Nanobody edits against a STAS/SEC14 domain-containing protein

The target was a STAS/SEC14 domain-containing protein from Anaerolineae.

Target sequence: METSYLYPKNMTIVTDCFRHGWTAYGDEPILIVELDAVDRHTIEQWLAFTIDLRSNWPDAAKPIYSIMDLSKNDVSMTHLAQKGVHDLSQYNPDLITHTGLVTQQSVLGTILNTTTTLLSRTMKTFNIRVFNNHDKAFQWLVGLMEQNQH

Starting nanobody, numbered sequentially along the chain: QVQLVESGGGLVQAGGSLRLSCAASRRLSFIQAMAWFRQAPGKEREFVAKIDLGDDSTTYGDSVKGRFTISRDNAEYLVYLQMDSLKPEDTAVYYCAASLASEYSTSPRAYQYWGQGTQVTVSS

Computed backbone of the complex, before any changes:
Amino acid sequence: METSYLYPKNMTIVTDCFRHGWTAYGDEPILIVELDAVDRHTIEQWLAFTIDLRSNWPDAAKPIYSIMDLSKNDVSMTHLAQKGVHDLSQYNPDLITHTGLVTQQSVLGTILNTTTTLLSRTMKTFNIRVFNNHDKAFQWLVGLMEQNQH
Amino acid sequence: QVQLVESGGGLVQAGGSLRLSCAASRRLSFIQAMAWFRQAPGKEREFVAKIDLGDDSTTYGDSVKGRFTISRDNAEYLVYLQMDSLKPEDTAVYYCAASLASEYSTSPRAYQYWGQGTQVTVSS
Repeated sequence: METSYLYPKNMTIVTDCFRHGWTAYGDEPILIVELDAVDRHTIEQWLAFTIDLRSNWPDAAKPIYSIMDLSKNDVSMTHLAQKGVHDLSQYNPDLITHTGLVTQQSVLGTILNTTTTLLSRTMKTFNIRVFNNHDKAFQWLVGLMEQNQH
Repeated sequence: QVQLVESGGGLVQAGGSLRLSCAASRRLSFIQAMAWFRQAPGKEREFVAKIDLGDDSTTYGDSVKGRFTISRDNAEYLVYLQMDSLKPEDTAVYYCAASLASEYSTSPRAYQYWGQGTQVTVSS
């Protein structure tokens, strides 16, 4: 039996559409975010949480590793979401984040991958990749963690 | 920036008791566990006790089980370490620590936020 991904022990439910928690690989924490919608209210709550996390991150030399699950909704990059990601870079601007976006929809996965690649090139501290399941996103993050240990 | 501040350390005779407190400068919803570690001169940091902030479950190091009790007060953002039946071997700097994840780990590397420490000295 092989398990490469563990669902967080404790999830904080912020709204019906937004919850977050932490899992880990060894001693390295991994943030799990689940967004069931990308309406204005949900995005504002996600931004408030993410600003607080970035503003209180203990050491900018240590990246944030996260998986963002978008698989339960038809997700698109709206102007509000794009502005939100840009605004996040202003909070702890040297902080590197590695985020695996998980989607089950192949057409939307292609659109998201193109959009997130362009965002990553513009904001060099945001390293974002799109995956079709949690295990692949988790394995990608583990690979990055193991490289960073050396 | 979150700060953890320890208090309650001091000098006590063997067999005595002390209560340490750890205060967080503000509540952070993403902190899921708090712990105490200790470090005697010339030794590595040793896990003492952990409390999971989600379900209040606790874990203790073998050398302190039955003598030390970790607890918390949600209303005051405080975590306590009650230390009873103290021994000279308990002499150390005691550190409060906080973790983003609630997995059971005794490694200092699993904790992201640290206090400056408070000295506990147990005399014979």

All structures and binding effects here are model predictions, not experimental findings.

The first mutant applied p.Phe30Lys, p.Asp52Gln and p.Gln112Met to the starting template. In CDR1, Phe30 had packed against the target's helical Phe49, Asp52 and Leu53. The binder's own Asp52, in CDR2, had bound target Lys9 and Asn10, while Gln112 in CDR3 grazed target Pro58. Predicted affinity fell sharply. No reliable pose emerged, perhaps because lysine suited the largely hydrophobic patch poorly.

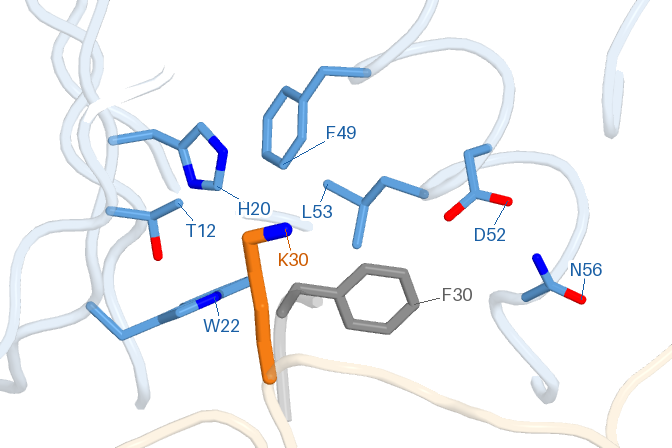
Binder edit p.Phe30Lys near target Phe49, Asp52 and Leu53, with the old side chain gray, the new one orange and target residues blue. In every panel, a dashed line is a polar contact in that particular model; the discussion ignores those that don't recur across predictions.

Next came p.Ser29Arg, p.Asp55Thr and p.Tyr113Phe. Ser29 had brushed target Thr12, Asp55 had salt-bridged target Lys9, and Tyr113 had hydrogen-bonded to the target's Asn56 backbone and packed on Pro58. Predicted binding was severely impaired. The pose was uncertain, though removing a charge and the tyrosine hydroxyl may have cost polar anchors.

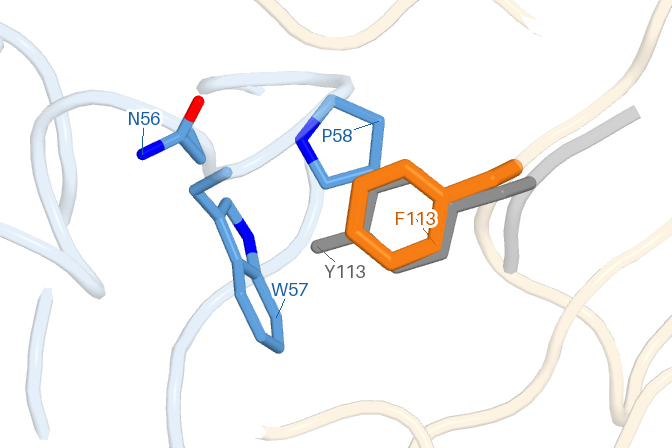
Edit p.Tyr113Phe near target Asn56, Trp57 and Pro58.

Another mutant combined p.Phe30Arg, p.Asp52Gly and p.Ser105Pro, replacing the ring on the target helix, a partner of target Lys9, and a serine grazing target Asp27. This left a much weaker predicted binder. No dependable pose was available to separate the edits' effects.

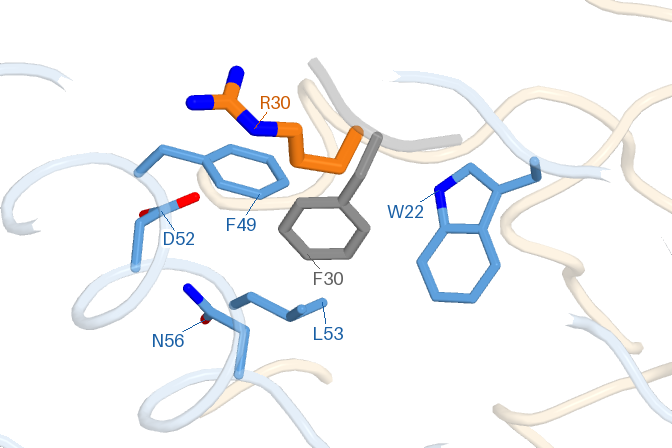
Edit p.Phe30Arg near target Phe49, Asp52 and Leu53.

The edits p.Gln32Asp, p.Ala101Val and p.Ala110Arg followed. Gln32 had bonded to the target's Asn10 backbone and touched Trp22, Ala101 had skimmed target Trp22 and Thr23, and Ala110 had rested on target Asp27. Next to the template, this mutant was predicted to bind better, and it became the template. Val101 packed along target Trp22, Thr23, Ala24 and Pro29, while Arg110 salt-bridged Asp27 and bonded to the Gly26 backbone. Together these probably outweighed Asp32 merely touching target Asn10 and binder Leu28 leaving target Asn56.

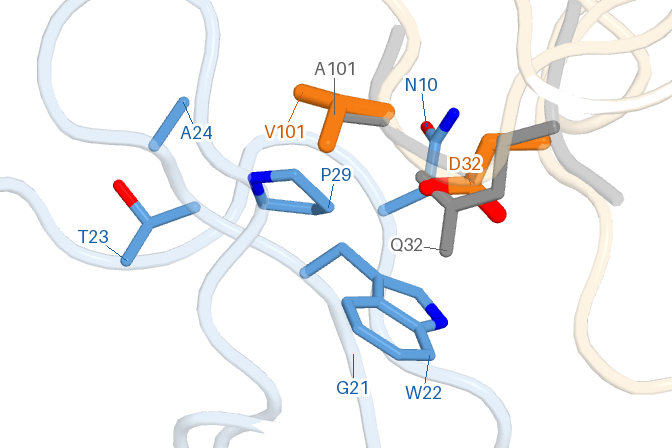
Edits p.Ala101Val and p.Gln32Asp near target Asn10, Trp22, Thr23, Ala24 and Pro29.

With p.Asp32Ser, p.Leu100Pro and p.Ser102Val, the changes reached Leu100, which had packed against target Trp22, Pro29 and Trp57, and two residues beside target Asn10. As a variant of the template, this was a far weaker binder in the model. Pro100 kept only Trp22, Ser32 and Val102 made no lasting contact, and the CDR2 aspartates released target Lys9. Proline may have underfilled the hydrophobic site or distorted CDR3.

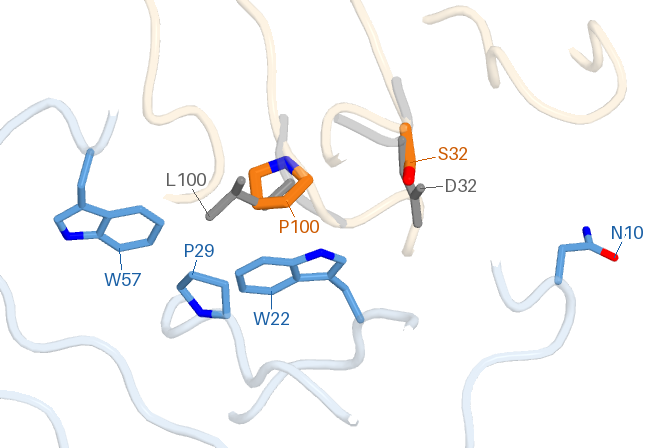
Edits p.Leu100Pro and p.Asp32Ser near target Asn10, Trp22, Pro29 and Trp57.

The single edit p.Arg110Gln replaced the arginine holding target Gly26 and Asp27. Computed affinity was essentially unchanged, and the template kept arginine. Gln110 hydrogen-bonded to Asp27. Binder Ser102 and Tyr104 gained hydrogen bonds, while Val101 lost some packing. A neutral donor apparently could stand in for the salt bridge.

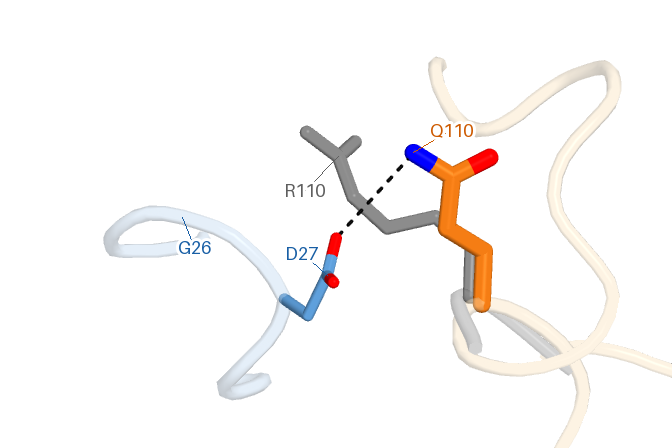
Edit p.Arg110Gln near target Gly26 and Asp27.

Then came p.Arg26Tyr, p.Asp52Ser and p.Tyr113Arg. Binder Arg26 had salt-bridged target Asp52, binder Asp52 had held target Lys9 and Asn10, and Tyr113 had engaged target Asn56 and Pro58. Modelled binding was greatly impaired. No trustworthy pose resulted, possibly because separate anchors were disturbed at once.

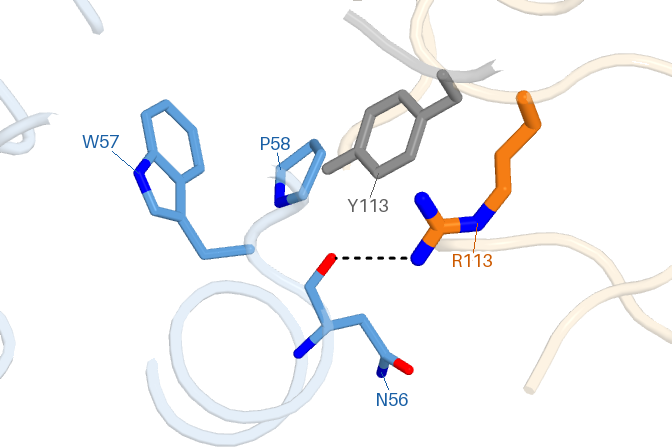
Edit p.Tyr113Arg near target Asn56, Trp57 and Pro58.

The set p.Arg26Glu, p.Ser57Trp and p.Arg110Tyr replaced the arginines paired with target Asp52 and Asp27, plus a serine barely reaching target Lys9. It left the nanobody a weaker predicted binder. Glu26 put negative charge beside target Asp52, Trp57 of the binder found no steady partner, and Tyr110 only packed on Asp27. Repulsion and lost polar bonds were plausible causes.

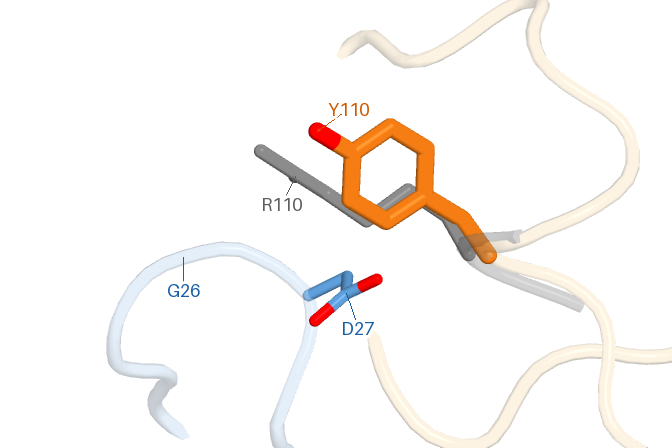
Edit p.Arg110Tyr near target Gly26 and Asp27.

In p.Asp52Phe, p.Asp55Ser and p.Tyr113Met, both aspartates bound to target Lys9 were exchanged, along with the tyrosine on target Asn56 and Pro58. This mutant was predicted to bind worse than the template. Phe52 and Ser55 disengaged, and Met113 kept Pro58 but lacked the backbone hydrogen bond. New CDR1 contacts with the target helix apparently did not compensate.

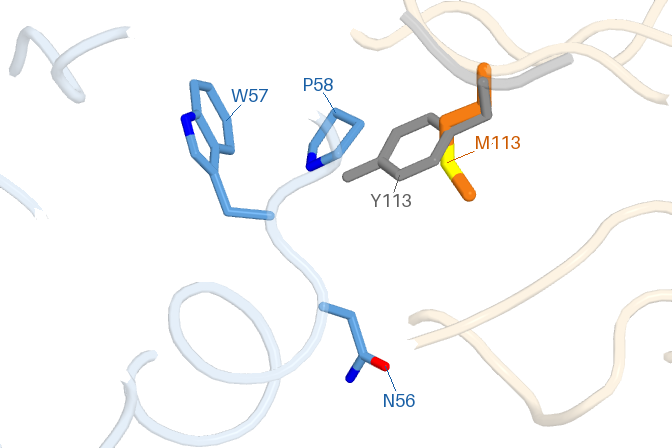
Edit p.Tyr113Met near target Asn56, Trp57 and Pro58.

Within CDR3, p.Arg109Gly, p.Arg110Leu and p.Gln112Met replaced both arginines salt-bridged to target Asp27 and a glutamine resting on target Pro58. The variant was a weaker binder by prediction. Gly109 hardly reached Asp27 and Leu110 only packed against it, although Met112 added target Trp57. Leaving the carboxylate without either polar partner probably cost more than that packing returned.

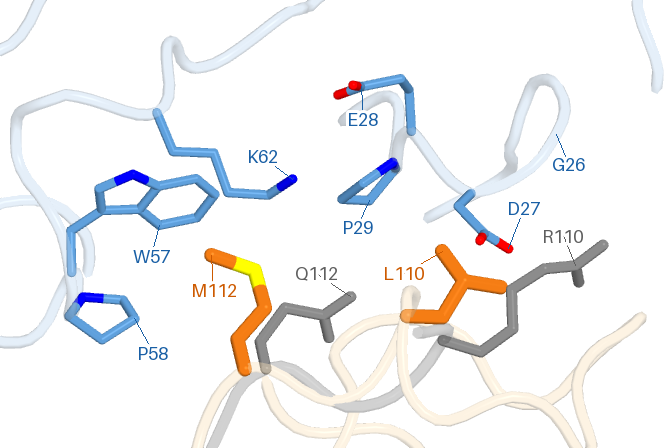
Edits p.Arg110Leu and p.Gln112Met near target Gly26, Asp27, Trp57 and Pro58.

The lone edit p.Gly54Arg added a side chain where CDR2 had just grazed target Asn10. Predicted affinity rose, and this mutant became the template. Arg54 bonded to the target's Asn10 backbone and packed on Asn10 and Met11. Binder Ser29, Asp32 and Asp55 gained hydrogen bonds to target Asp52, Trp22 and Asn10, respectively. The salt bridges to target Lys9 disappeared, suggesting that this new network more than replaced them.

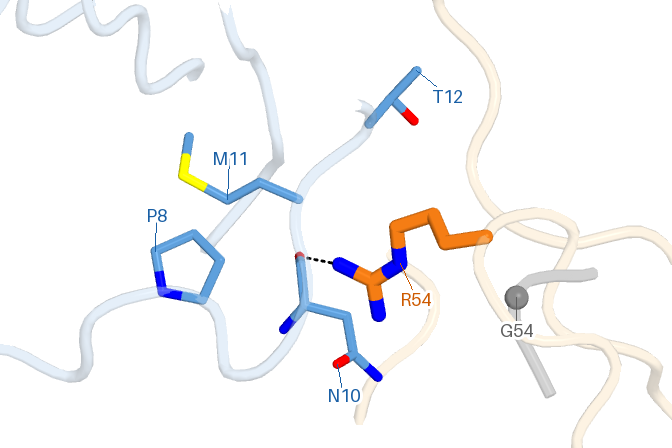
Edit p.Gly54Arg near target Pro8, Asn10, Met11 and Thr12.

Next were p.Arg26Lys, p.Phe30Thr and p.Arg109Glu. The arginines had paired with target Asp52 and Asp27, and Phe30 had covered the target helix while its backbone bonded to Trp22. Predicted binding was badly impaired. Lys26 lost the salt bridge, Thr30 retained only target Phe49 and Leu53, and Glu109 brought like charge to Asp27. Any of these could have contributed.

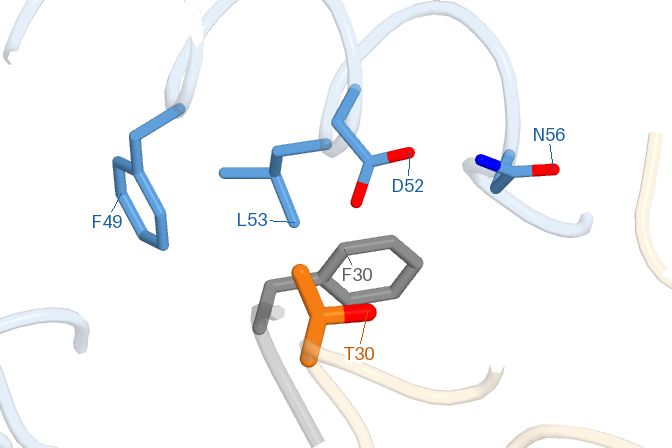
Edit p.Phe30Thr near target Phe49, Asp52, Leu53 and Asn56.

On its own, p.Arg54Tyr exchanged the arginine lying against target Asn10 and Met11. It left a far weaker binder in the model. Tyr54 still touched Asn10, but the backbone bond and the accompanying hydrogen bonds from Ser29, Asp32 and Asp55 vanished, despite binder Asp52 regaining target Lys9. Arginine's reach and donor groups, rather than bulk alone, seemed to explain its advantage.

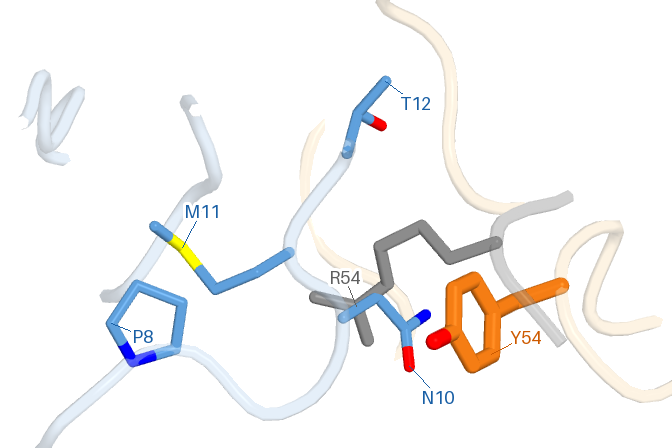
Edit p.Arg54Tyr near target Asn10 and Met11.

The combination p.Ser29Asn, p.Phe30Tyr and p.Leu100Ala altered the serine bonded to target Asp52, the ring on the target helix, and the leucine against target Trp22, Pro29 and Trp57. Compared with the template, it was expected to bind much worse. The pose was unresolved, but a hydroxyl at position 30 and a shortened side chain at 100 may both have spoiled hydrophobic packing.

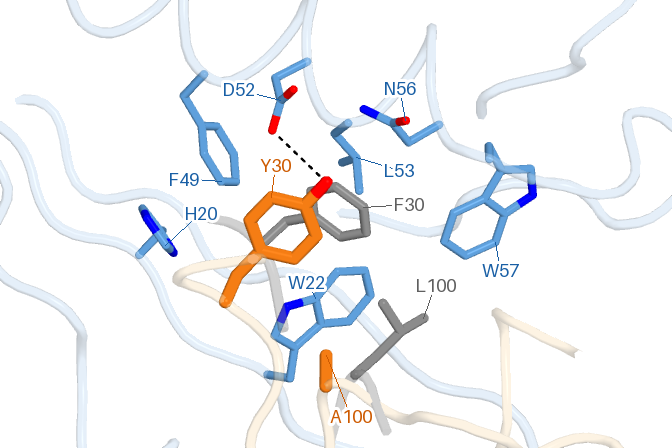
Edits p.Phe30Tyr and p.Leu100Ala near target Trp22, Phe49, Leu53 and Trp57.

Another mutant carried p.Leu100Phe, p.Ser107Thr and p.Arg109Lys. Leu100 had occupied the site by target Trp22 and Trp57, Ser107 had no stable contact, and Arg109 had salt-bridged target Asp27. This variant was a stronger predicted binder and became the template. Phe100 kept leucine's partners and added target Leu53 and Pro58. Thr107 stayed unengaged and Lys109 only packed on Asp27, so the larger ring was the likeliest contributor, though it was never tested alone.

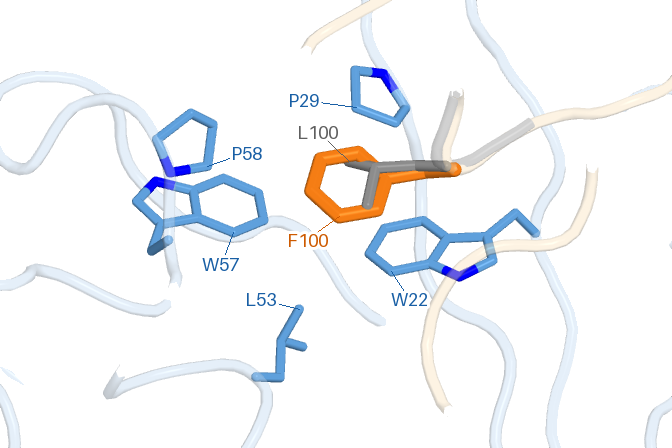
Edit p.Leu100Phe near target Trp22, Pro29, Leu53, Trp57 and Pro58.

The edits p.Ser29Ile, p.Phe30Leu and p.Gln112Glu changed the serine bonded to target Asp52, the phenylalanine on the helix, and the glutamine on target Pro58. Computed affinity dropped steeply. With no reliable pose, the loss of a hydroxyl and an aromatic ring remained only a possible explanation.

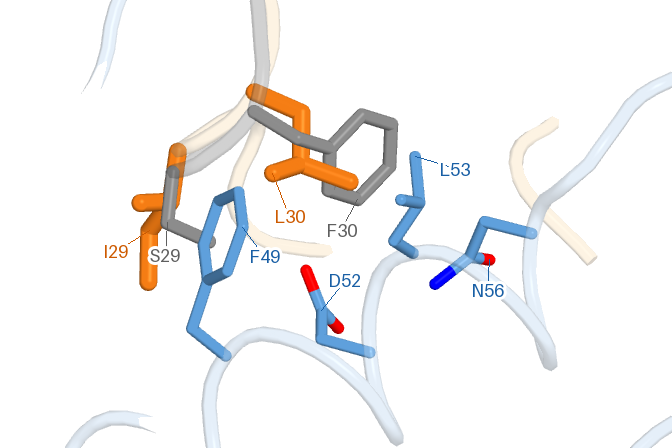
Edits p.Phe30Leu and p.Ser29Ile near target Phe49, Asp52, Leu53 and Asn56.

The best design carried p.Gln32Asp, p.Gly54Arg, p.Leu100Phe, p.Ala101Val, p.Ser107Thr, p.Arg109Lys and p.Ala110Arg. It was predicted to bind far better than the starting nanobody, with a confidently modelled interface.

Final sequence: QVQLVESGGGLVQAGGSLRLSCAASRRLSFIDAMAWFRQAPGKEREFVAKIDLRDDSTTYGDSVKGRFTISRDNAEYLVYLQMDSLKPEDTAVYYCAASFVSEYSTTPKRYQYWGQGTQVTVSS

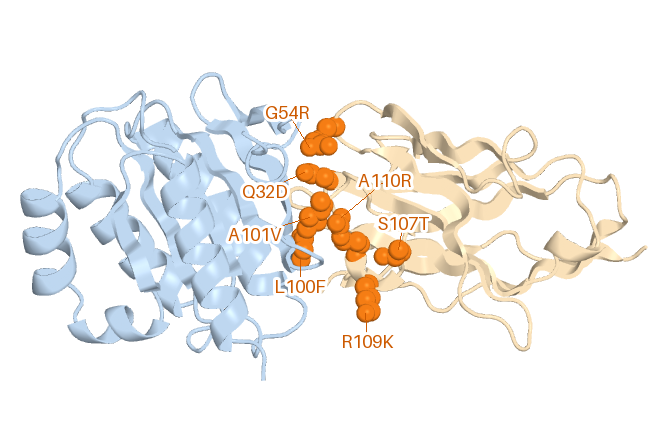
The final complex, with the target pale blue, the binder pale orange and side chains differing from the start as orange spheres.

Overall, the predictions favored a hydrophobic center: binder Phe30 on the target's Phe49 and Leu53, Phe100 between Trp22 and Trp57, and Val101 along the Trp22 to Ala24 strand. Around it they favored polar partners, with binder Arg26 and Ser29 facing target Asp52, Arg54 reaching the Asn10 backbone, Tyr113 engaging Asn56 and Pro58, and arginine or glutamine at 110 facing Asp27. Salt bridges to target Lys9 proved replaceable in the model.

The predictions disfavored tyrosine at 54, the only loss traced to a single edit. They also argued against replacing Phe30 or Tyr113, shrinking position 100, placing acids beside target Asp27 or Asp52, and leaving Asp27 without a polar partner, although those changes were only tested alongside others.